Tuning a nanobody against a Desulfobacteraceae nucleotidyl transferase domain

A surface that mixes hydrophobic side chains, charged groups and exposed backbone poses a chemical problem: covering the oily parts can also strip water from polar neighbours, which then need new partners. Such a site, built from helices, strands and a loop, lay on the target, a polymerase nucleotidyl transferase domain-containing protein from unclassified Desulfobacteraceae.

Target sequence: MQKNTVSDINELGKYLNQIHFFSELNTDKVGIFGSFARGENANDIDLLLEEPVDYEALIRIRLRMEKDLDKKADFVIRKFANPIILHRAEKGFEICYEISEMTCFIA

Starting binder, a nanobody of 123 residues: QVQLQESGGGLVQAGGSLRLSCTASGRTFSLIAMGWFRQAPGKDREFVAAISWLTGNTDNAGSVKGRFTISRDNAKNTVYLQMNSLKPEDTAVYYCAAAAYDDGRYTSTFYYWGQGTQVTVSS

Co-folded model of the target and the binder:
């Protein structure tokens, strides 16, 4: 897959649908937080997974995202997360849902 | 960076038990989670179990639920996999894996891996 330029949440949501993110991980939502979610020029995309996912698929998805987007993809899984990280994530949180046209919202 | 060393593999009869250990070294203060994956000959690697380093929350694959128990000893930087009621289909190389802060990045993906330890369950 060619590298994609994503600069905001809507472009990210379209990209996630393109790579079948939700079906590959068997999940229906993902939180986006941190500097990327705030609209800053970020080298990292911070993603929050509320539920356990297919961990083998997550390894593959992270690598694909980093190669395609030329950005770091940092996943936080709530069950494993440090409470301090969760608190920070919840302050700048946007949620992307698997909907027919892939839509992301501020929570 | 984190280095992982597995131990405890071996040959065991069906219905038996075996306990795997995995000790982490290096930047162990950065650990987020540790877990186990396995790969049988000719099959894809599959998740077995994982445990949160800070909270002790666990997740287990359905195929081993009720038979395998993951636990940790933070003071020893060690995760354990207690395997009971072993079946021939549990025969595989078992890999320890860890998620940890990497160069200031927080990620829950399993990035660090051990060399693997063979478990063989004879009928």
């Amino acid at each position: 897959m060619q590298k994609n330029t994503v600069s905001d949440i809507n472009e990210l949501g379209k990209y996630l649908n393109q790579i079948h993110f939700f079906s590959e991980l068997n999940t229906d939502k993902v939180g986006i937080f941190g500097s990327f979610a705030r609209g800053e020029n970020a080298n990292d995309i911070d993603l929050l997974l509320e539920e356990p996912v297919d961990y083998e698929a997550l390894i593959r998805i992270r690598l694909r995202m980093e190669k395609d987007l030329d950005k770091k993809a940092d996943f936080v899984i709530r069950k494993f997360a440090n409470p301090i990280i969760l608190h920070r994530a919840e302050k700048g949180f946007e949620i992307c849902y698997e909907i027919s046209e892939m839509t992301c919202f501020i929570a | 960076q984190v280095q992982l060393q597995e131990s405890g593999g071996g040959l065991v009869q069906a219905g038996g038990s075996l306990r795997l250990s995995c000790t982490a070294s290096g930047r162990t203060f950065s650990l987020i989670a540790m877990g186990w994956f396995r790969q049988a000959p000719g099959k894809d690697r599959e998740f077995v179990a994982a445990i949160s380093w800070l909270t002790g929350n666990t997740d287990n694959a359905g195929s081993v639920k009720g038979r395998f128990t993951i636990s940790r000893d933070n003071a020893k930087n060690t995760v354990y996999l207690q395997m009971n009621s072993l079946k021939p289909e549990d025969t595989a190389v078992y890999y320890c894996a860890a998620a940890a802060y990497d160069d200031g990045r927080y990620t829950s993906t399993f990035y660090y891996w051990g060399q693997g330890t063979q478990v063989t369950v004879s009928s």

Residues were numbered sequentially along each chain, not by an antibody scheme. All structures and binding outcomes were predicted by computer, not measured. Each variant made two swaps in the template, the best design up to that point, and was compared with it.

1. Incorporating D59E+F110M was predicted to reduce affinity sharply. Both binder positions had met the target's Tyr55: Asp59 in CDR2 hydrogen-bonded to it while resting against target Pro52, and Phe110 in CDR3 packed against it. The variant could not be placed reliably on the target. A longer acid and the loss of a ring may each have disturbed the fit around that tyrosine. The starting design remained the template.

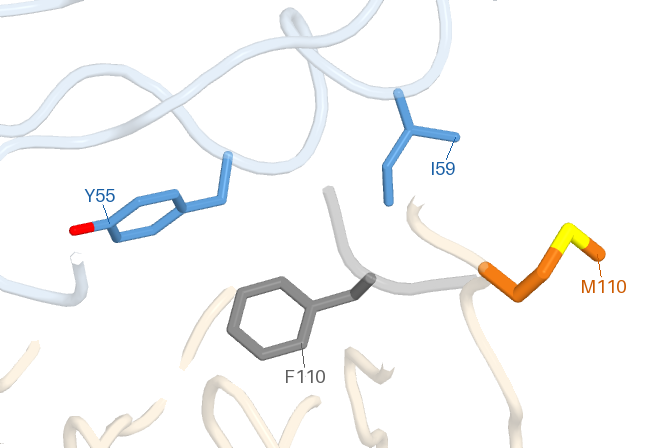
F110M, with the variant laid onto the template's pose, showing the old side chain in gray, the new in orange, and target Tyr55 and Ile59 in blue. The close-ups each come from a single predicted structure, whose polar contacts are dashed; a bond that most other predictions lack is treated as absent in the text.

2. The call for D59F+R105Y was that predicted binding went far down. The binder's Arg105, in CDR3, had formed salt bridges with target Glu66 and Asp74, despite lying near the target's positive Arg62 and Lys72. No dependable binding geometry emerged. The two aromatic replacements could supply neither those bridges nor the hydrogen bond from binder Asp59, a plausible reason for the decline.

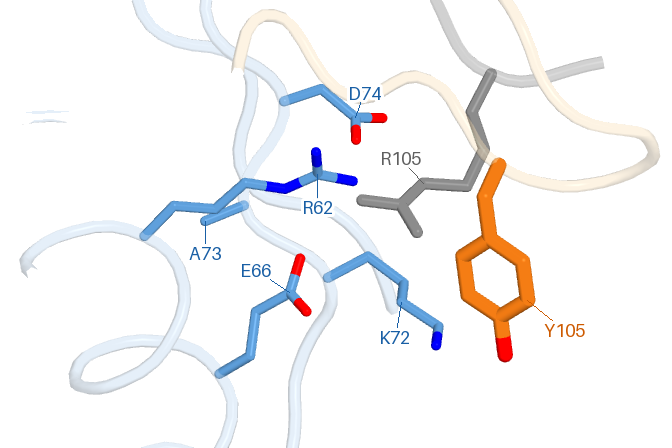
R105Y, overlaid on the template's pose, with target Arg62, Glu66, Lys72 and Asp74.

3. A33V+T109V seemed to enhance affinity in the model. In the binder's CDR1, Val33 lay against target Phe80, as alanine had. In CDR3, Val109 kept threonine's contact with target Leu58 but gave up its packing and hydrogen bond with target Arg62. Valine resembles threonine with a methyl in place of the hydroxyl, so it may have suited the oily surroundings better, though the extra bulk at 33 could also have helped. This variant became the template.

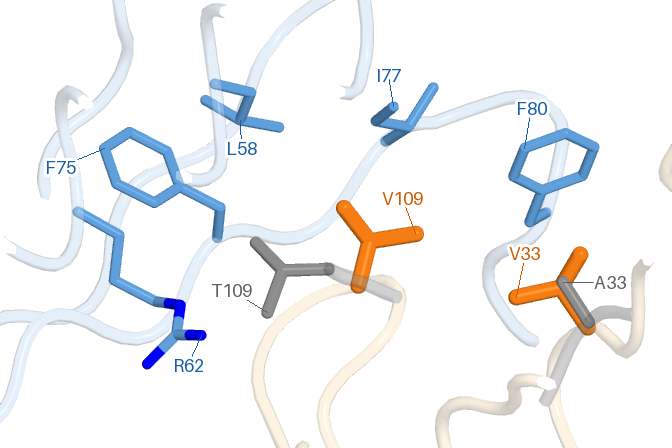
A33V+T109V with target Leu58, Arg62, Phe75, Ile77 and Phe80.

4. Binding after I32R+V109E was computed to be much weaker. The binder's Ile32, in CDR1, had only grazed target Phe80, whereas Val109 sat against target Leu58. The new complex was too uncertain to read contacts from. Burying a carboxylate beside leucine would be expected to cost dearly in lost hydration, but the added arginine could have shared the blame.

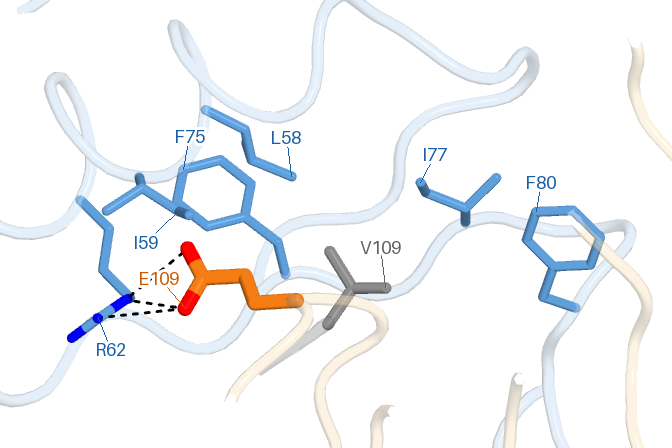
V109E with target Leu58, Ile59, Arg62 and Phe75.

5. L54T+Y111D probably improved binding, according to the prediction. The binder's Tyr111, in CDR3, had scarcely reached target Arg62, and Asp111 formed a salt bridge with it. In CDR2, Thr54 gave up leucine's packing against target Asn82, while nearby binder Ser52 gained a hydrogen bond to the backbone of target Phe80. The charge pair offered an attractive explanation, although a better-seated CDR2 was also possible. Both swaps entered the template.

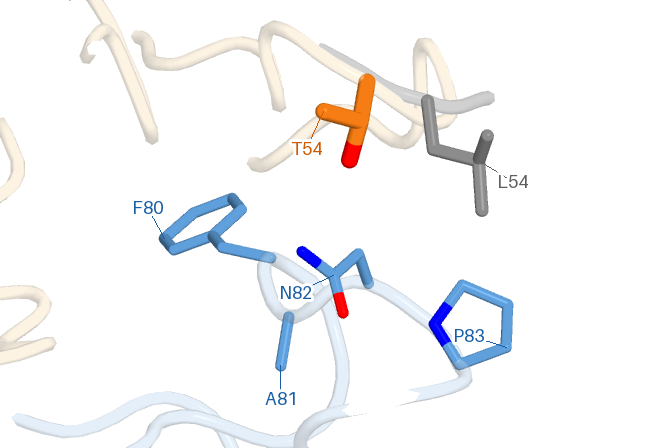
L54T with target Phe80, Ala81, Asn82 and Pro83.

6. Per the model, V109L+D111T probably lowered affinity for the target by a wide margin. In the current template, Val109 nestled among target Leu58, Ile59, Arg62 and Phe75. Leucine lost the contact with that phenylalanine, and neutral Thr111 lost the salt bridge to target Arg62. Elsewhere, binder Thr54 gained packing with target Asn82, and binder Asp59 lost packing with target Tyr55. A poorer shape, a missing charge or both could have been responsible.

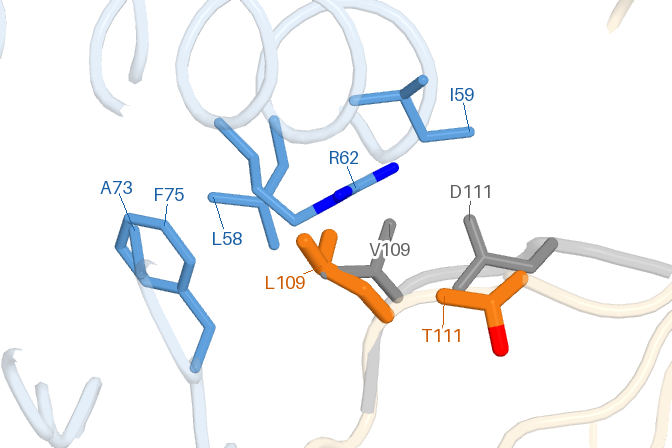
V109L+D111T with target Leu58, Ile59, Arg62 and Phe75.

7. Incorporating N57D+S108A was predicted to boost affinity. The binder's Ala108, in CDR3, kept the backbone hydrogen bond with target Phe75 and the packing against target Ile77, but lacked serine's bond to the Ile77 backbone. In CDR2, Asp57 lost asparagine's hydrogen bond and packing with target Lys79, which binder Asp59 now touched. Binder Tyr106 also lost its bond to the backbone of target Asn82. These contacts did not explain the gain, though extra negative charge near a lysine may have helped. The pair was carried forward.

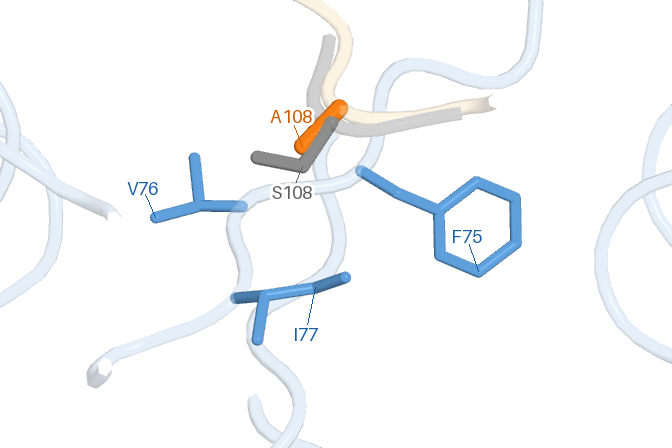
S108A with target Phe75, Val76 and Ile77.

8. For Y106I+D111Y, the call was a steep drop in predicted binding. In the binder's CDR3, Ile106 still touched target Val76 and Ile85, but restoring Tyr111 removed the salt bridge with target Arg62. Binder Ser52 and Asp59 lost contacts too. A new bridge from binder Arg105 to target Asp44 apparently could not make up for these losses, or for the missing ring at 106.

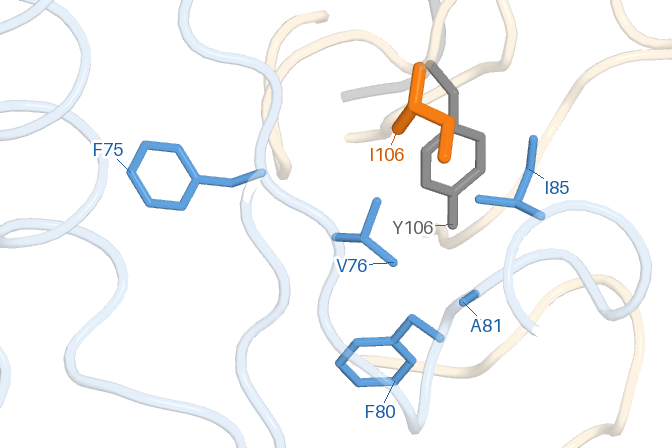
Y106I with target Val76, Phe80, Ala81 and Ile85.

9. Y106G+A108K seemed to diminish modelled affinity greatly. The binder's Tyr106 had covered target Val76 and Ile85, and Ala108 had lain close along the target strand at Phe75 and Ile77. The model found no convincing arrangement for the variant. Glycine presumably left a gap and loosened CDR3, while lysine brought a long, charged chain to a snug, nonpolar spot.

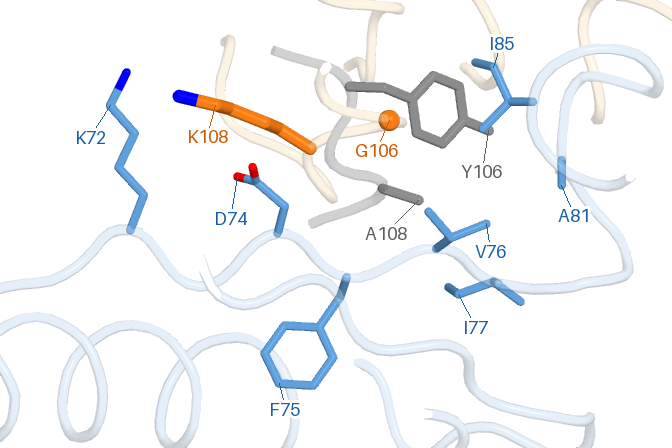
Y106G+A108K with target Phe75, Val76, Ile77 and Ile85.

10. Binding after A50S+T54I was predicted to be far weaker. In the binder's CDR2, Ala50 had pressed against target Phe80, and Thr54 had only brushed target Phe80 and Asn82. Without a trustworthy structure, the cause stayed open. A hydroxyl beside the phenyl ring may have been unwelcome, as may a larger hydrophobic group near the target's loop.

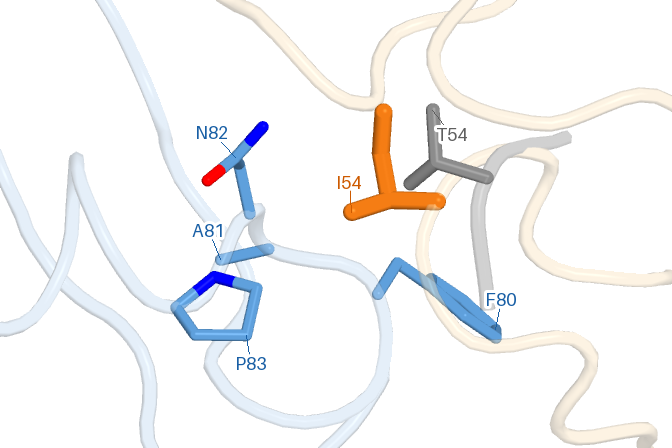
T54I with target Phe80, Ala81, Asn82 and Pro83.

11. A108L+D111K probably impaired binding severely, by the model's estimate. The binder's Ala108 had fitted against target Ile77, and Asp111 had paired with target Arg62. The variant's placement was uncertain, but leucine could have crowded apart the paired backbones, and lysine would have turned attraction to the arginine into repulsion.

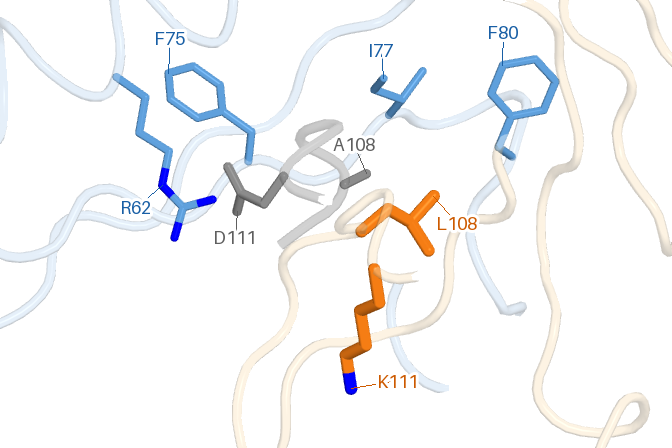
A108L+D111K with target Arg62, Phe75, Ile77 and Phe80.

12. Per the model, T55I+F110M probably lowered affinity a great deal. The binder's Thr55, in CDR2, had made only glancing contact with target Lys79, Ala81 and Asn82, while Phe110 leaned on target Tyr55. As in the first variant, which shared F110M, no reliable complex resulted. The repetition suggested that the ring at 110 mattered, without isolating its effect.

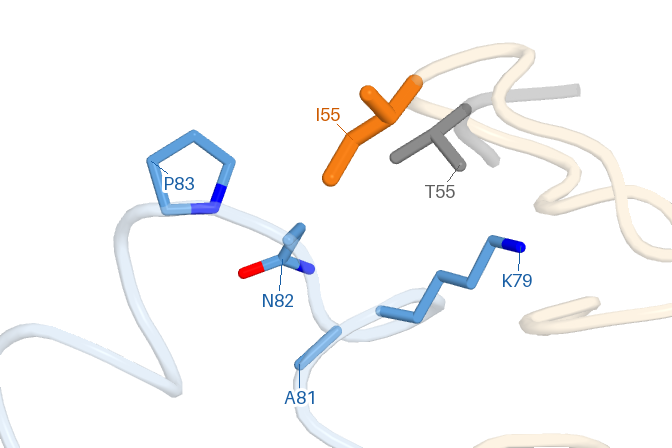
T55I with target Lys79, Ala81, Asn82 and Pro83.

13. Incorporating F29S+D111K was predicted to reduce affinity markedly. Binder position 29, in CDR1, had no lasting target contact before or after. Lys111 had none either, so the bridge to target Arg62 was gone, and binder Ser52 also lost its bond to target Phe80. Charge reversal was the more direct explanation, although removing Phe29 might have unsettled the nanobody's own loop.

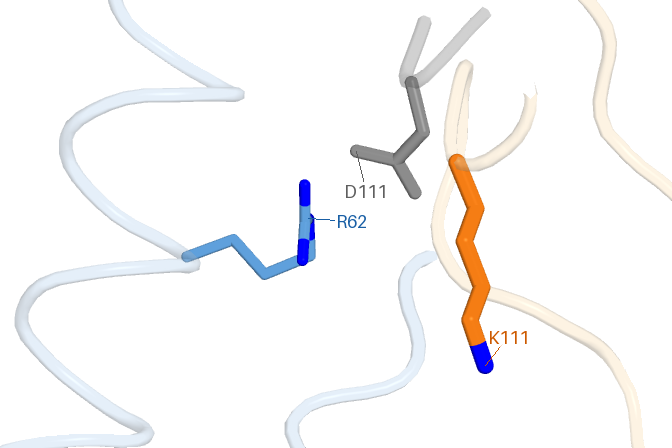
D111K with target Arg62.

14. Binding after T54N+Y106W was computed to be weaker. The binder's Trp106 kept the contacts with target Val76 and Ile85 and added target Phe80 and Ala81, while Asn54 merely skimmed target Asn82. However, binder Ser52 lost its hydrogen bond to target Phe80, and binder Asp57 replaced Asp59 against target Lys79. The larger ring or the asparagine may have shifted CDR2 enough to outweigh the wider coverage.

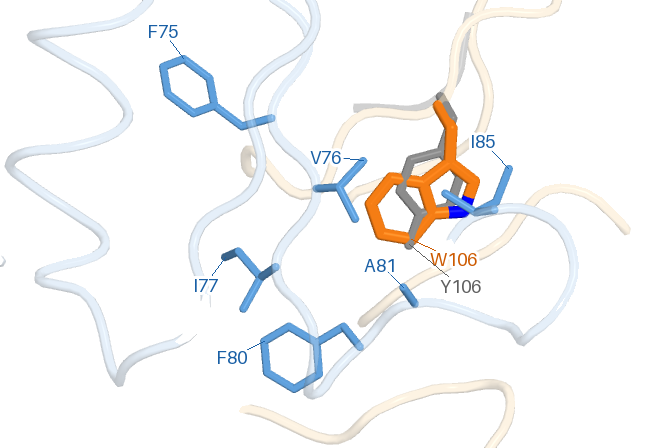
Y106W with target Val76, Phe80, Ala81 and Ile85.

15. The call for D57L+Y106V was that modelled binding fell heavily. The binder's Leu57 packed against target Lys79, which aspartate had hardly touched, but offered it no opposite charge. Binder Val106 reached target Val76 but no longer Ile85, which binder Tyr101 touched instead. The hydrogen bond from binder Ser52 disappeared again. Losing the ring, the charge or both likely outweighed the new contacts.

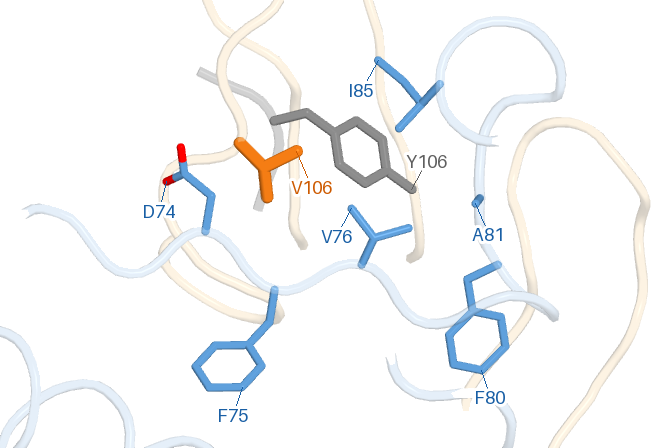
Y106V with target Val76, Phe80, Ala81 and Ile85.

16. D59F+D111Y probably impaired binding badly, as the model judged it. The binder's Asp59 had hydrogen-bonded to target Tyr55 and lain against both it and target Lys79, while Asp111 bridged to target Arg62. With both acids replaced by rings, no well-defined complex emerged, consistent with a need for small, charged partners at one or both positions. The template was unchanged.

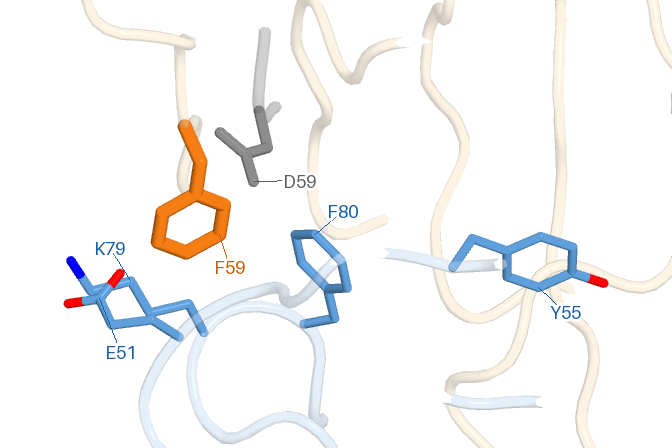
D59F with target Glu51, Tyr55, Lys79 and Phe80.

The best design overall was variant 7, which carried A33V+L54T+N57D+S108A+T109V+Y111D and was predicted to bind far better than the starting nanobody.

Final sequence: QVQLQESGGGLVQAGGSLRLSCTASGRTFSLIVMGWFRQAPGKDREFVAAISWTTGDTDNAGSVKGRFTISRDNAKNTVYLQMNSLKPEDTAVYYCAAAAYDDGRYTAVFDYWGQGTQVTVSS

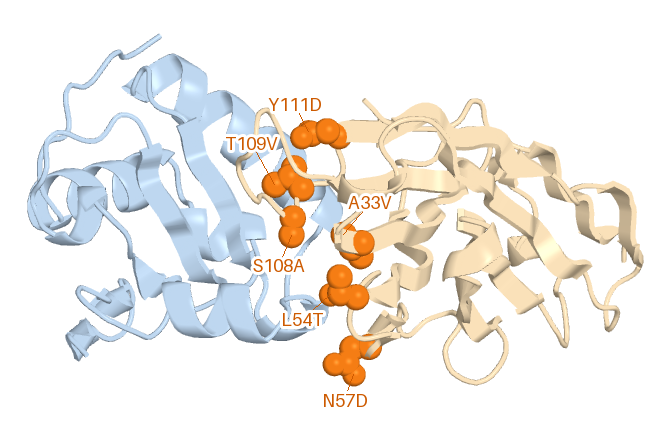
The whole final complex, with the target in pale blue, the binder in pale orange and the side chains that differ from the start as orange spheres.

The predictions favored a binder whose CDR3 lay along the target's strand, with Thr107 and a small Ala108 hydrogen-bonding to the backbone of target Phe75. Around them, the preferred binder residues were tyrosine at 106 over target Val76 and Ile85, a compact valine at 109 beside target Leu58, and phenylalanine at 110 against target Tyr55. Opposite charges paired at either end: binder Arg105 with target Asp74, and binder Asp111 with target Arg62.

Outside CDR3, the favored design surrounded target Phe80 with the small side chains of Val33, Ala50 and Ser52, and offered Asp59 to target Tyr55 and Lys79. Its framework, which was never varied, added Phe37 and Phe47 against target Tyr55 and a salt bridge from Arg45 to target Glu56.

Because swaps always came in pairs, preferences at single binder positions remained inferences. With that caution, the predictions argued against bulk at 108, charge or extra length at 109, and replacing Asp59, Tyr106, Phe110 or Asp111. They favored close fit and matched charges over simply covering more of the target.